Nanobody variants against rat profilin-3

The target is profilin-3 from Rattus norvegicus: MGDWKGYISAVLRDQRIDDVAIVGHSDNRCVWASRPGGLLAAISPQEVGVLTGPDRHTFLQTGLSVAGRRCCVIRDYLLAEGDGVLDARTKGLDGRAICVGHTPRALLVLMGRRGVHGGILNKTVHDLIGGLREQCS

The starting nanobody, numbered sequentially rather than by an antibody scheme, is: ELQLVESGGGLVQAGGSLTVSCAASGFTSNALRSHWSRQAPGKERELVATIYMFGGTKYADTVKGRFTISRDNAKNTLYLQMNSLKPEDTAMYYCARVEGVGPDGEYWGQGTQVTVSG

Predicted starting complex, target first:
Amino acid sequence: MGDWKGYISAVLRDQRIDDVAIVGHSDNRCVWASRPGGLLAAISPQEVGVLTGPDRHTFLQTGLSVAGRRCCVIRDYLLAEGDGVLDARTKGLDGRAICVGHTPRALLVLMGRRGVHGGILNKTVHDLIGGLREQCS
Amino acid sequence: ELQLVESGGGLVQAGGSLTVSCAASGFTSNALRSHWSRQAPGKERELVATIYMFGGTKYADTVKGRFTISRDNAKNTLYLQMNSLKPEDTAMYYCARVEGVGPDGEYWGQGTQVTVSG
């Protein structure tokens, strides 16, 4: 696998993106790489378990946590063939778009800057996981 | 100034081979992806081949098994090796470089003409 440091830097070149993390979801459910000092470095194995778990319904009603932040789930196709993306937003007046993309070995997690629409992150994550999937086989 | 310059196009007989190149200058970081696209007269531009930051590749169905995208990061140069060329491969070939995910992250060259005679 390549240099995640360069990948993180390239993704963060877009001023609409505040944070990014690459997170294991199988044998090692920890953050593999992230923005130094960024919030998403705090994503926990328990949070990954919820994100990738078989219960796809409870968090649509009660929300879930990402890096210790409570989030509303907007739409969940994370484990769906042909998609692979979950859209969420942190709760509160200063809500941030969060978008999670699934690849066979890792999750890609993006957080938008204030005011950035979730649709922008969704499109971005779809493009990025398409590329990562081509690189992981 | 950020610049992409294609070269290596020309006239080639059907069944022949040709390599086109794209030299990048002014870029200080690795691209998220680079690609070749082509446009034949009167047709829409179509994506031909993509190479991603970590080396994965993807091809249009019309060129699979015949074309190979590659790059030399030390020379900042993208290549397209075209084998078993057909008259329908005749087009202007453009390279592009995606530096970031935003609307201002994509850069294009001016193209190089490939003409395949039967």

Every structure and binding effect described here is a computational prediction, not a measurement.

The first step swaps the binder's leucine 32 to serine in CDR1 and valine 101 to tyrosine in CDR3, and the variant is predicted to bind far worse. Leu32 normally rests on the target's Tyr7 and Ala10, and Val101 on its Asp14, Thr124 and Leu128. A small polar serine may leave the first patch uncovered, but the new pose is too uncertain to say. The starting design remains the baseline.

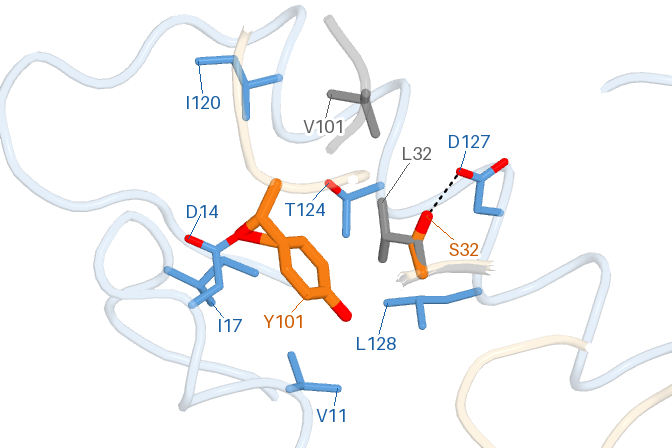
Valine 101 to tyrosine and leucine 32 to serine, old binder overlaid on the new pose, with old side chains gray, new ones orange, and target residues including Asp14, Thr124 and Leu128 blue. Here and below, any dashes link polar atoms that lie close in one sampled model; only those that persist from model to model count as bonds in the text.

In CDR2, swapping phenylalanine 54 to asparagine and threonine 57 to arginine makes predicted binding far worse. Phe54 sits among the target's Gly2, Asp3, Trp4, Tyr7, Leu132 and Gln135, whereas Thr57 only grazes its Glu134. No reliable pose emerges, and losing a ring that bridges two helices is the likelier cause.

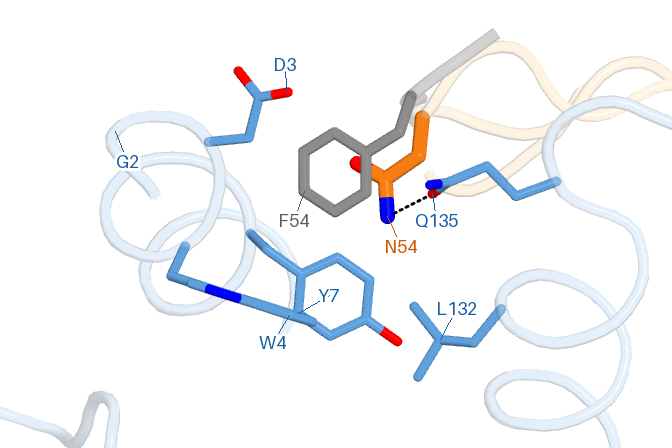
Phenylalanine 54 to asparagine, with target Trp4, Tyr7, Leu132 and Gln135.

With glycine 56 to threonine in CDR2 and valine 101 to tyrosine, the design is predicted to bind better. Thr56 hydrogen-bonds to the backbone of target Gly131 and leans on Glu134. Tyr101 stays against target Thr124 and Leu128, adding a hydrogen bond to Asp127 and a backbone one to Arg16. Either swap could be responsible, and both enter the baseline.

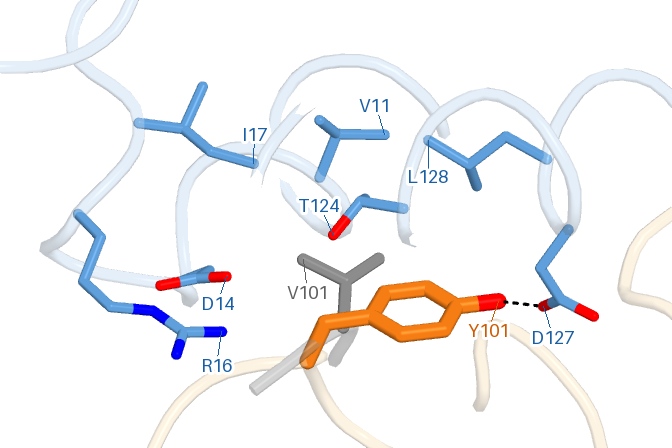
Valine 101 to tyrosine, with target Arg16, Thr124, Asp127 and Leu128.

Next come asparagine 30 to aspartate in CDR1, threonine 56 to glycine, and, in CDR3, tyrosine 101 to leucine and glycine 102 to asparagine. This variant is predicted to bind worse. Asp30 preserves a backbone hydrogen bond to target Arg13, but the bonds from Thr56 to target Gly131 and from Tyr101 to target Asp127 disappear. Asn102's extra bond to target Asp14 apparently does not compensate.

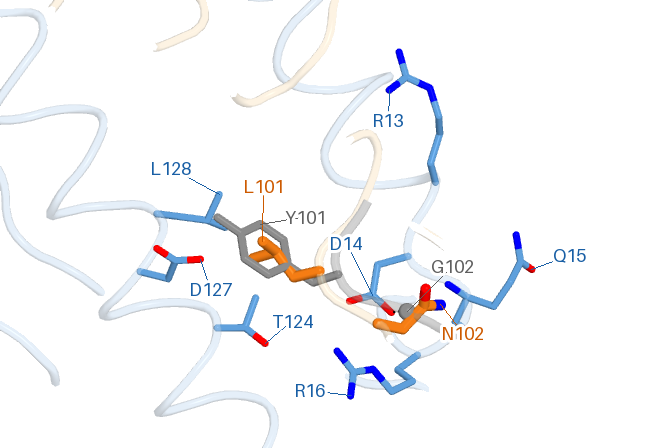
Tyrosine 101 to leucine and glycine 102 to asparagine, with target Asp14, Arg16 and Asp127.

Swapping leucine 32 to isoleucine and glycine 102 to tyrosine leaves predicted binding about the same. Ile32 keeps target Ala10 and trades Tyr7 and Val11 for Leu128. Tyr102 lies against target Arg16, and its backbone bond moves from Asp14 to Gln15. The contacts seem rearranged without net gain, and the baseline stays.

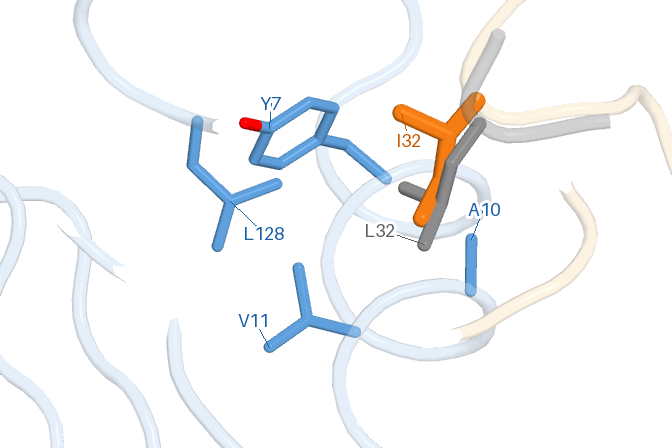
Leucine 32 to isoleucine, with target Tyr7, Ala10, Val11 and Leu128.

The next step combines asparagine 30 to aspartate, serine 34 to threonine, threonine 56 to glycine and tyrosine 101 to valine, and is predicted to bind about as well as the baseline. Asp30 keeps its backbone bond, and position 34, in CDR1, makes no lasting contact. Undoing both earlier swaps costs surprisingly little. Renewed packing by binder Tyr52 and Met53 may help, but the start has that too, so the contacts do not fully explain the result.

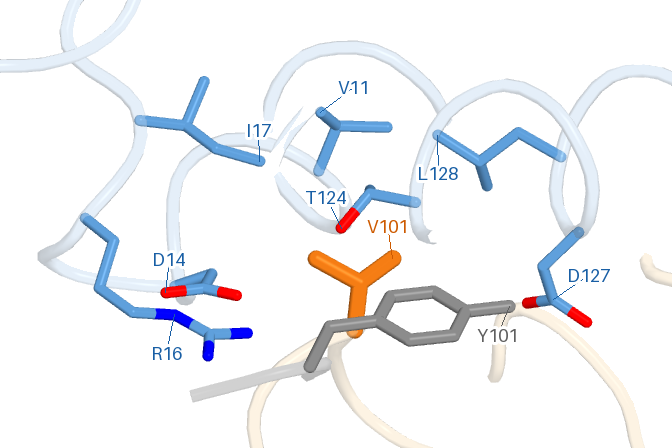
Tyrosine 101 to valine, with target Asp14, Thr124, Asp127 and Leu128.

A variant with serine 34 to methionine, tyrosine 101 to leucine, glycine 102 to asparagine and glycine 105 to alanine is predicted to bind worse. Neither Met34 nor Ala105 engages the target steadily. Leu101 packs against target Val11 and Leu128 but lacks a hydroxyl for Asp127. Elsewhere, Phe54 loses its packing against target Gln135, and Glu99 its backbone bond to target Arg13, so the cost may be distributed.

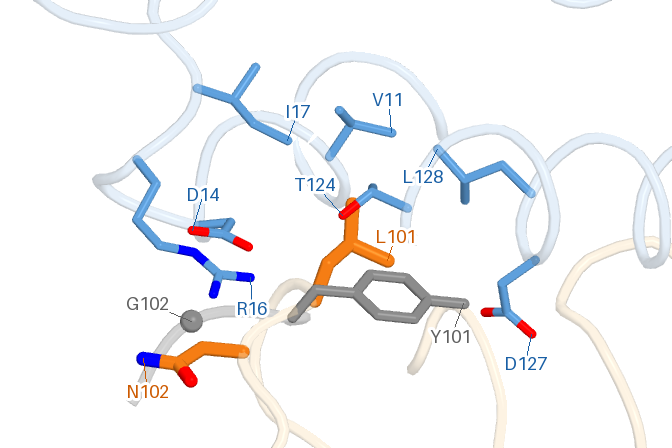
Tyrosine 101 to leucine and glycine 102 to asparagine, with target Val11, Asp14, Arg16 and Leu128.

Pairing leucine 32 to isoleucine with threonine 56 to histidine gives far worse predicted binding, and the binder cannot be placed with confidence. Ile32 is tolerated in an earlier step, so suspicion falls on histidine, whose ring may fit poorly where threonine meets target Gly131 and Glu134, at least in this combination.

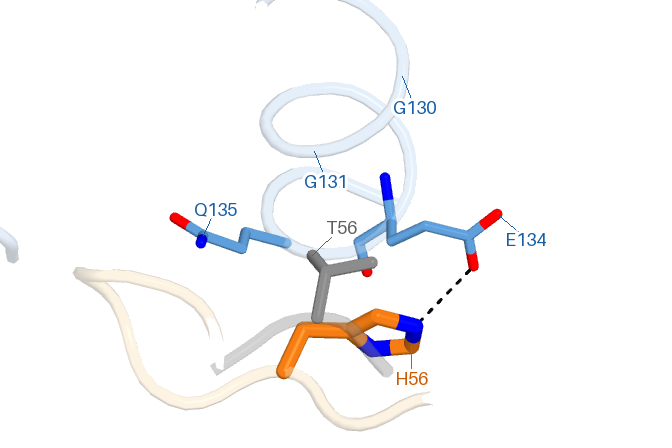
Threonine 56 to histidine, with target Gly130, Gly131, Glu134 and Gln135.

Tyrosine 52 to phenylalanine in CDR2 now joins threonine 56 to glycine, tyrosine 101 to leucine and glycine 102 to asparagine. The result is predicted to bind far worse. In the baseline both tyrosines hydrogen-bond to target Asp127, and neither replacement side chain can. Binder Arg33 also leaves that aspartate, while Asn102 hardly reaches target Asp14. These polar losses plausibly add up.

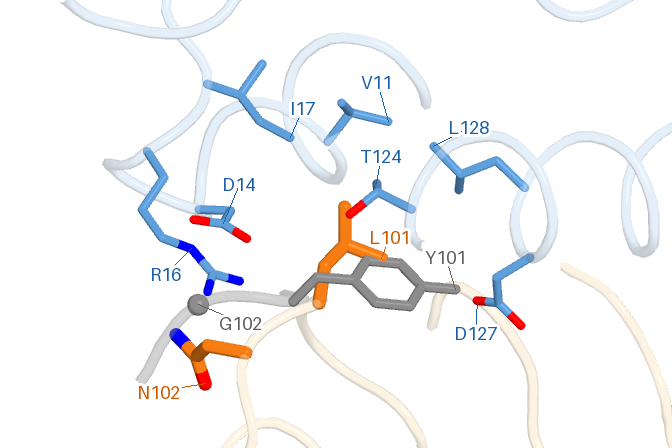
Tyrosine 101 to leucine and glycine 102 to asparagine, with target Asp14, Thr124 and Asp127.

Swapping phenylalanine 54 to glutamine, threonine 56 to arginine, glycine 100 to glutamate and tyrosine 101 to aspartate also makes predicted binding far worse. Two well-packed rings are gone, and new negative charge arrives where CDR3 faces the target's acidic Asp14 and Asp127. Lost packing and repulsion are both reasonable suspects, though there is no trustworthy pose to check.

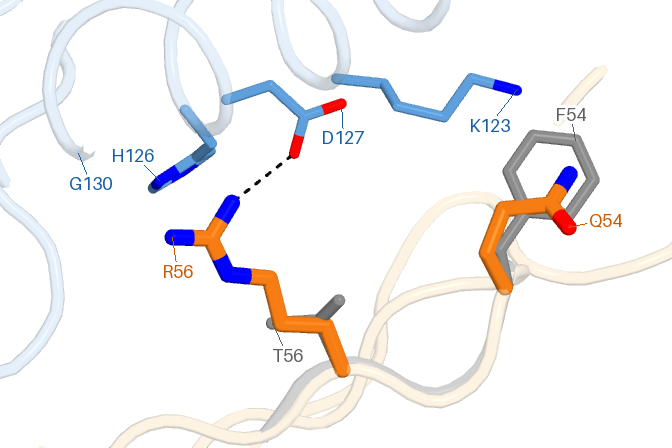
Phenylalanine 54 to glutamine and threonine 56 to arginine, old binder overlaid on the new pose, with target Lys123, His126, Asp127 and Gly130.

With threonine 56 to glycine and tyrosine 101 to proline, the design is predicted to bind far better and becomes the baseline. Pro101 gives up tyrosine's hydrogen bonds and nestles against target Val11, Asp14 and Thr124. Because Gly56 is the starting residue, this design differs from the start only at 101, which isolates proline's benefit. Its compact ring probably suits this partly nonpolar spot between the helices while stiffening CDR3.

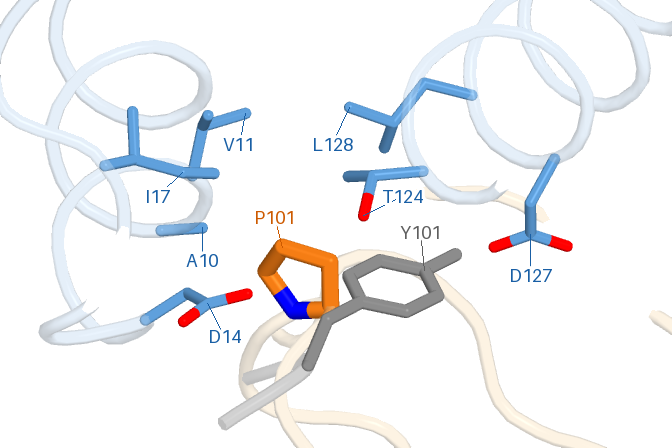
Tyrosine 101 to proline, with target Val11, Asp14, Thr124 and Leu128.

Glycine 102 to asparagine with glycine 105 to aspartate, both in CDR3, leaves predicted binding essentially unchanged. Asn102 rests on target Asp14, and Asp105 forms a salt bridge with target Arg13. That arginine, however, loses its salt bridge to binder Glu99 and its hydrogen bond to binder Ser29, so this looks like an exchange of partners. Neither swap is kept.

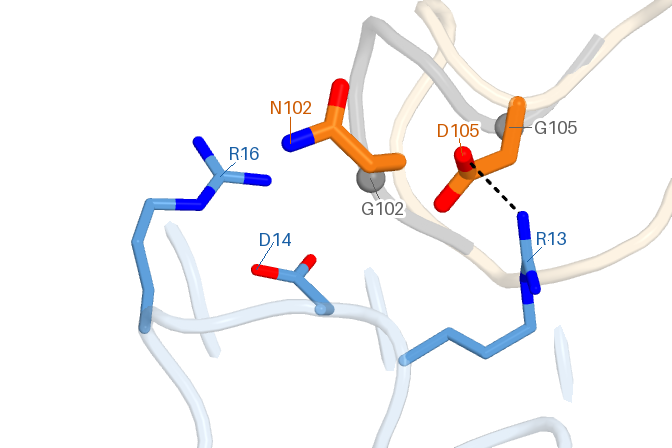
Glycine 102 to asparagine and glycine 105 to aspartate, with target Arg13, Asp14 and Arg16.

The following step swaps leucine 32 to lysine, methionine 53 to serine, proline 101 to aspartate and proline 103 to glutamate. It is predicted to bind far worse and yields no dependable pose. Leu32 and Met53 ordinarily cover target Tyr7, and Pro101 touches target Val11 and Asp14, while Pro103 is peripheral. Polar replacements probably spoil that packing, and Asp101 may also repel the target's aspartate.

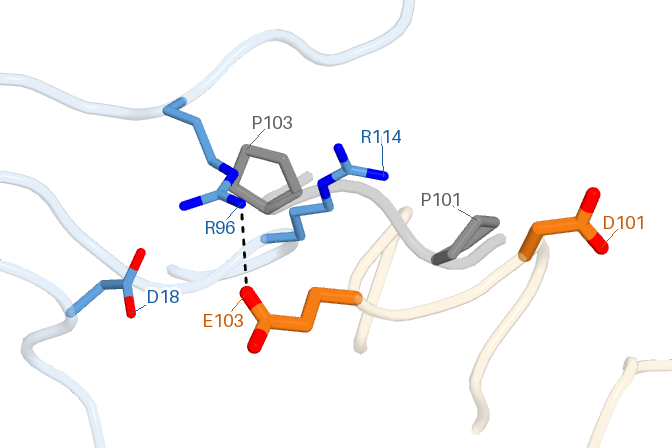
Proline 101 to aspartate and proline 103 to glutamate, old binder overlaid on the new pose, with target Asp18, Arg96 and Arg114.

A variant carrying tyrosine 52 to phenylalanine, methionine 53 to phenylalanine, proline 101 to leucine and glycine 102 to asparagine is predicted to bind about as well as the baseline, which stays. Both phenylalanines keep their predecessors' contacts, and Leu101 lies on target Thr124, Asp127 and Leu128 with a backbone bond to Arg16. Only Phe53 separates this design from the earlier, poorly ranked one with Phe52 and Leu101. It therefore seems helpful in that setting, perhaps by covering target Gly6 and Tyr7 more fully.

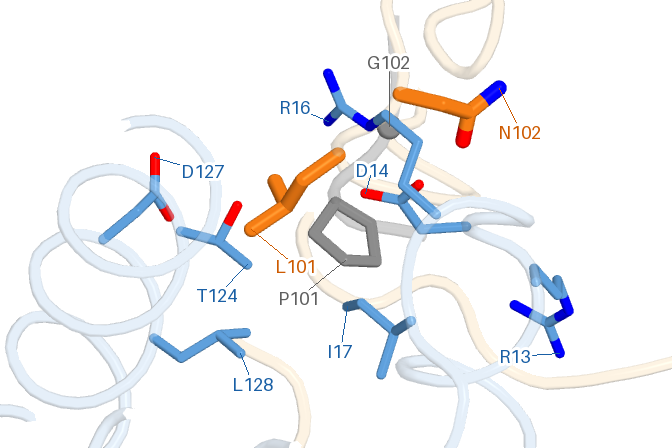
Proline 101 to leucine and glycine 102 to asparagine, with target Asp14, Arg16, Thr124 and Leu128.

Swapping tyrosine 52 to glutamine and glycine 56 to histidine gives worse predicted binding. Gln52 hydrogen-bonds to target Glu134 but no longer covers Gly131, and His56 settles against target Glu134 and Gln135. Meanwhile Phe54 loses touch with target Tyr7. A flat ring at 52 may suit the helix surface at glycine better, or histidine may displace the loop.

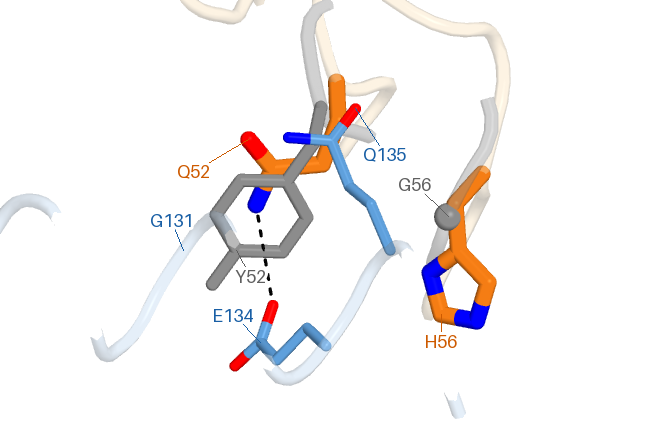
Tyrosine 52 to glutamine and glycine 56 to histidine, with target Gly131, Glu134 and Gln135.

Serine 34 to methionine with glycine 102 to asparagine makes little difference to predicted binding and is not carried forward. Met34 finds no stable partner on the target. Asn102 retains glycine's backbone bond to target Asp14 and adds some packing there, apparently of little value.

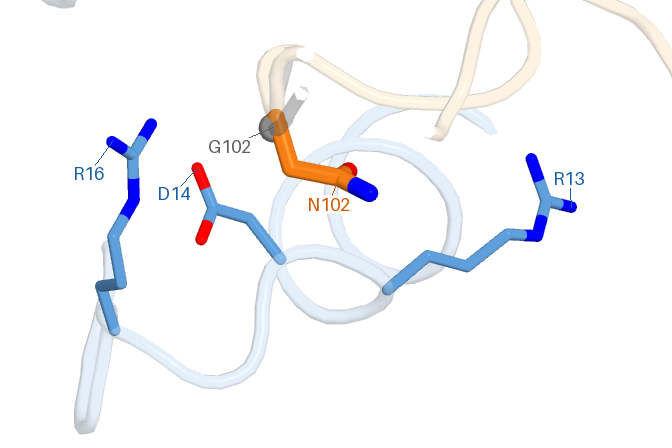
Glycine 102 to asparagine, with target Arg13, Asp14 and Arg16.

Within CDR3, the next step swaps glutamate 99 to leucine, glycine 100 to serine, glycine 102 to asparagine and glycine 105 to aspartate. This design is predicted to bind better, and all four swaps enter the baseline. Asp105 takes over the salt bridge to target Arg13, Leu99 packs against that arginine, and Ser100 contacts both it and target Asp14. Since Asn102 and Asp105 are neutral as a pair, the gain probably involves 99 or 100.

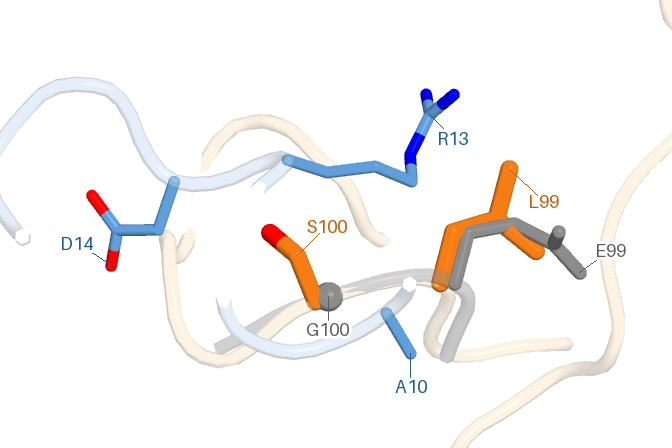
Glutamate 99 to leucine and glycine 100 to serine, with target Ala10, Arg13 and Asp14.

Returning leucine 99 to glutamate and asparagine 102 to glycine leaves predicted binding about level, and the baseline stands. Glu99 still packs against target Arg13, and Gly102 keeps the backbone bond to target Asp14. Neither Leu99 nor Asn102 seems essential, which points to Ser100, possibly together with Asp105, behind the preceding gain.

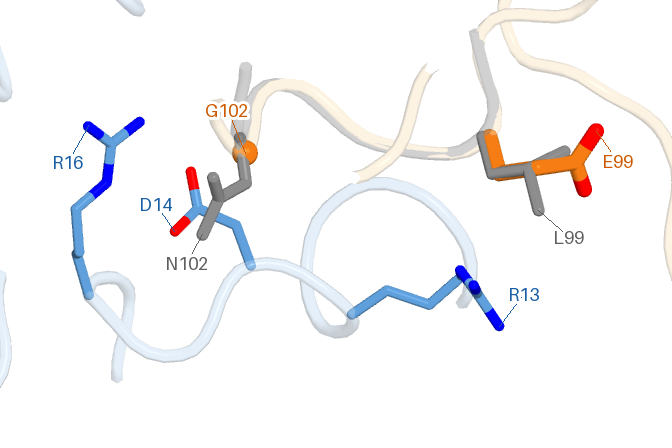
Asparagine 102 to glycine and leucine 99 to glutamate, with target Arg13, Asp14 and Arg16.

With asparagine 30 to glycine, leucine 99 to glutamate, asparagine 102 to glycine and glutamate 106 to threonine, the design is predicted to bind slightly worse. Glu99 now only brushes target Arg13. Binder Lys58 loses its salt bridge to target Glu134, but that also happens in the previous step without evident cost. Positions 30 and 106 have little or no target contact, so any effect from them is probably indirect.

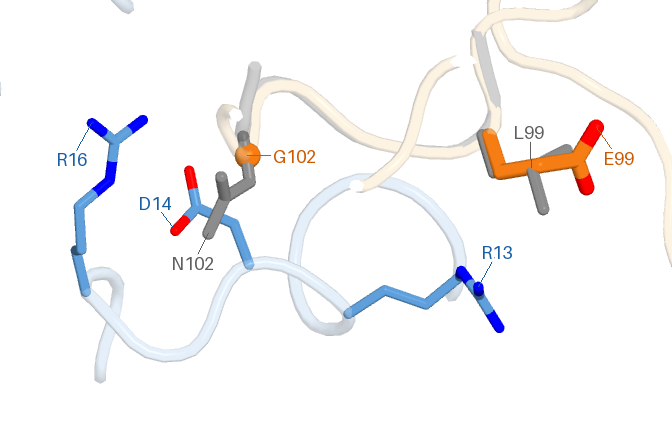
Asparagine 102 to glycine and leucine 99 to glutamate in this variant, with target Arg13, Asp14 and Arg16.

The best design overall carries Leu99, Ser100, Pro101, Asn102 and Asp105, has a confidently modelled interface, and is predicted to bind far better than the start. Its sequence is: ELQLVESGGGLVQAGGSLTVSCAASGFTSNALRSHWSRQAPGKERELVATIYMFGGTKYADTVKGRFTISRDNAKNTLYLQMNSLKPEDTAMYYCARVLSPNPDDEYWGQGTQVTVSG

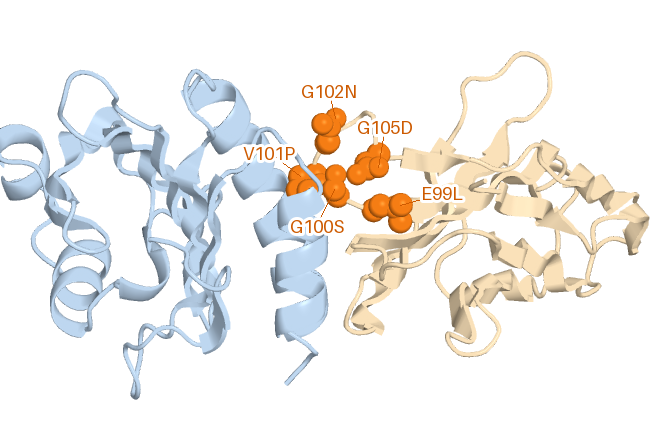
The whole final complex, with the target pale blue, the binder pale orange and side chains that differ from the start as orange spheres.

The predictions favor a binder that lays nonpolar side chains across the target's two terminal helices. That means an aliphatic residue at 32 against target Ala10, methionine or phenylalanine at 53 over target Gly6 and Tyr7, an aromatic ring at 52 over target Gly131, and Phe54 among target Trp4, Tyr7 and Gln135. In CDR3 they favor proline at 101, the most clearly isolated gain in the best design, along with serine at 100 and an acidic partner for target Arg13, supplied by Asp105. Positions 99 and 102 are more permissive, the latter bonding mainly through its backbone. Although these swaps are tested only in combinations, the predictions disfavor polar or charged replacements at 32 and 52 to 54, bulky histidine or arginine at 56, and aspartate at 101 beside the target's own acidic residues.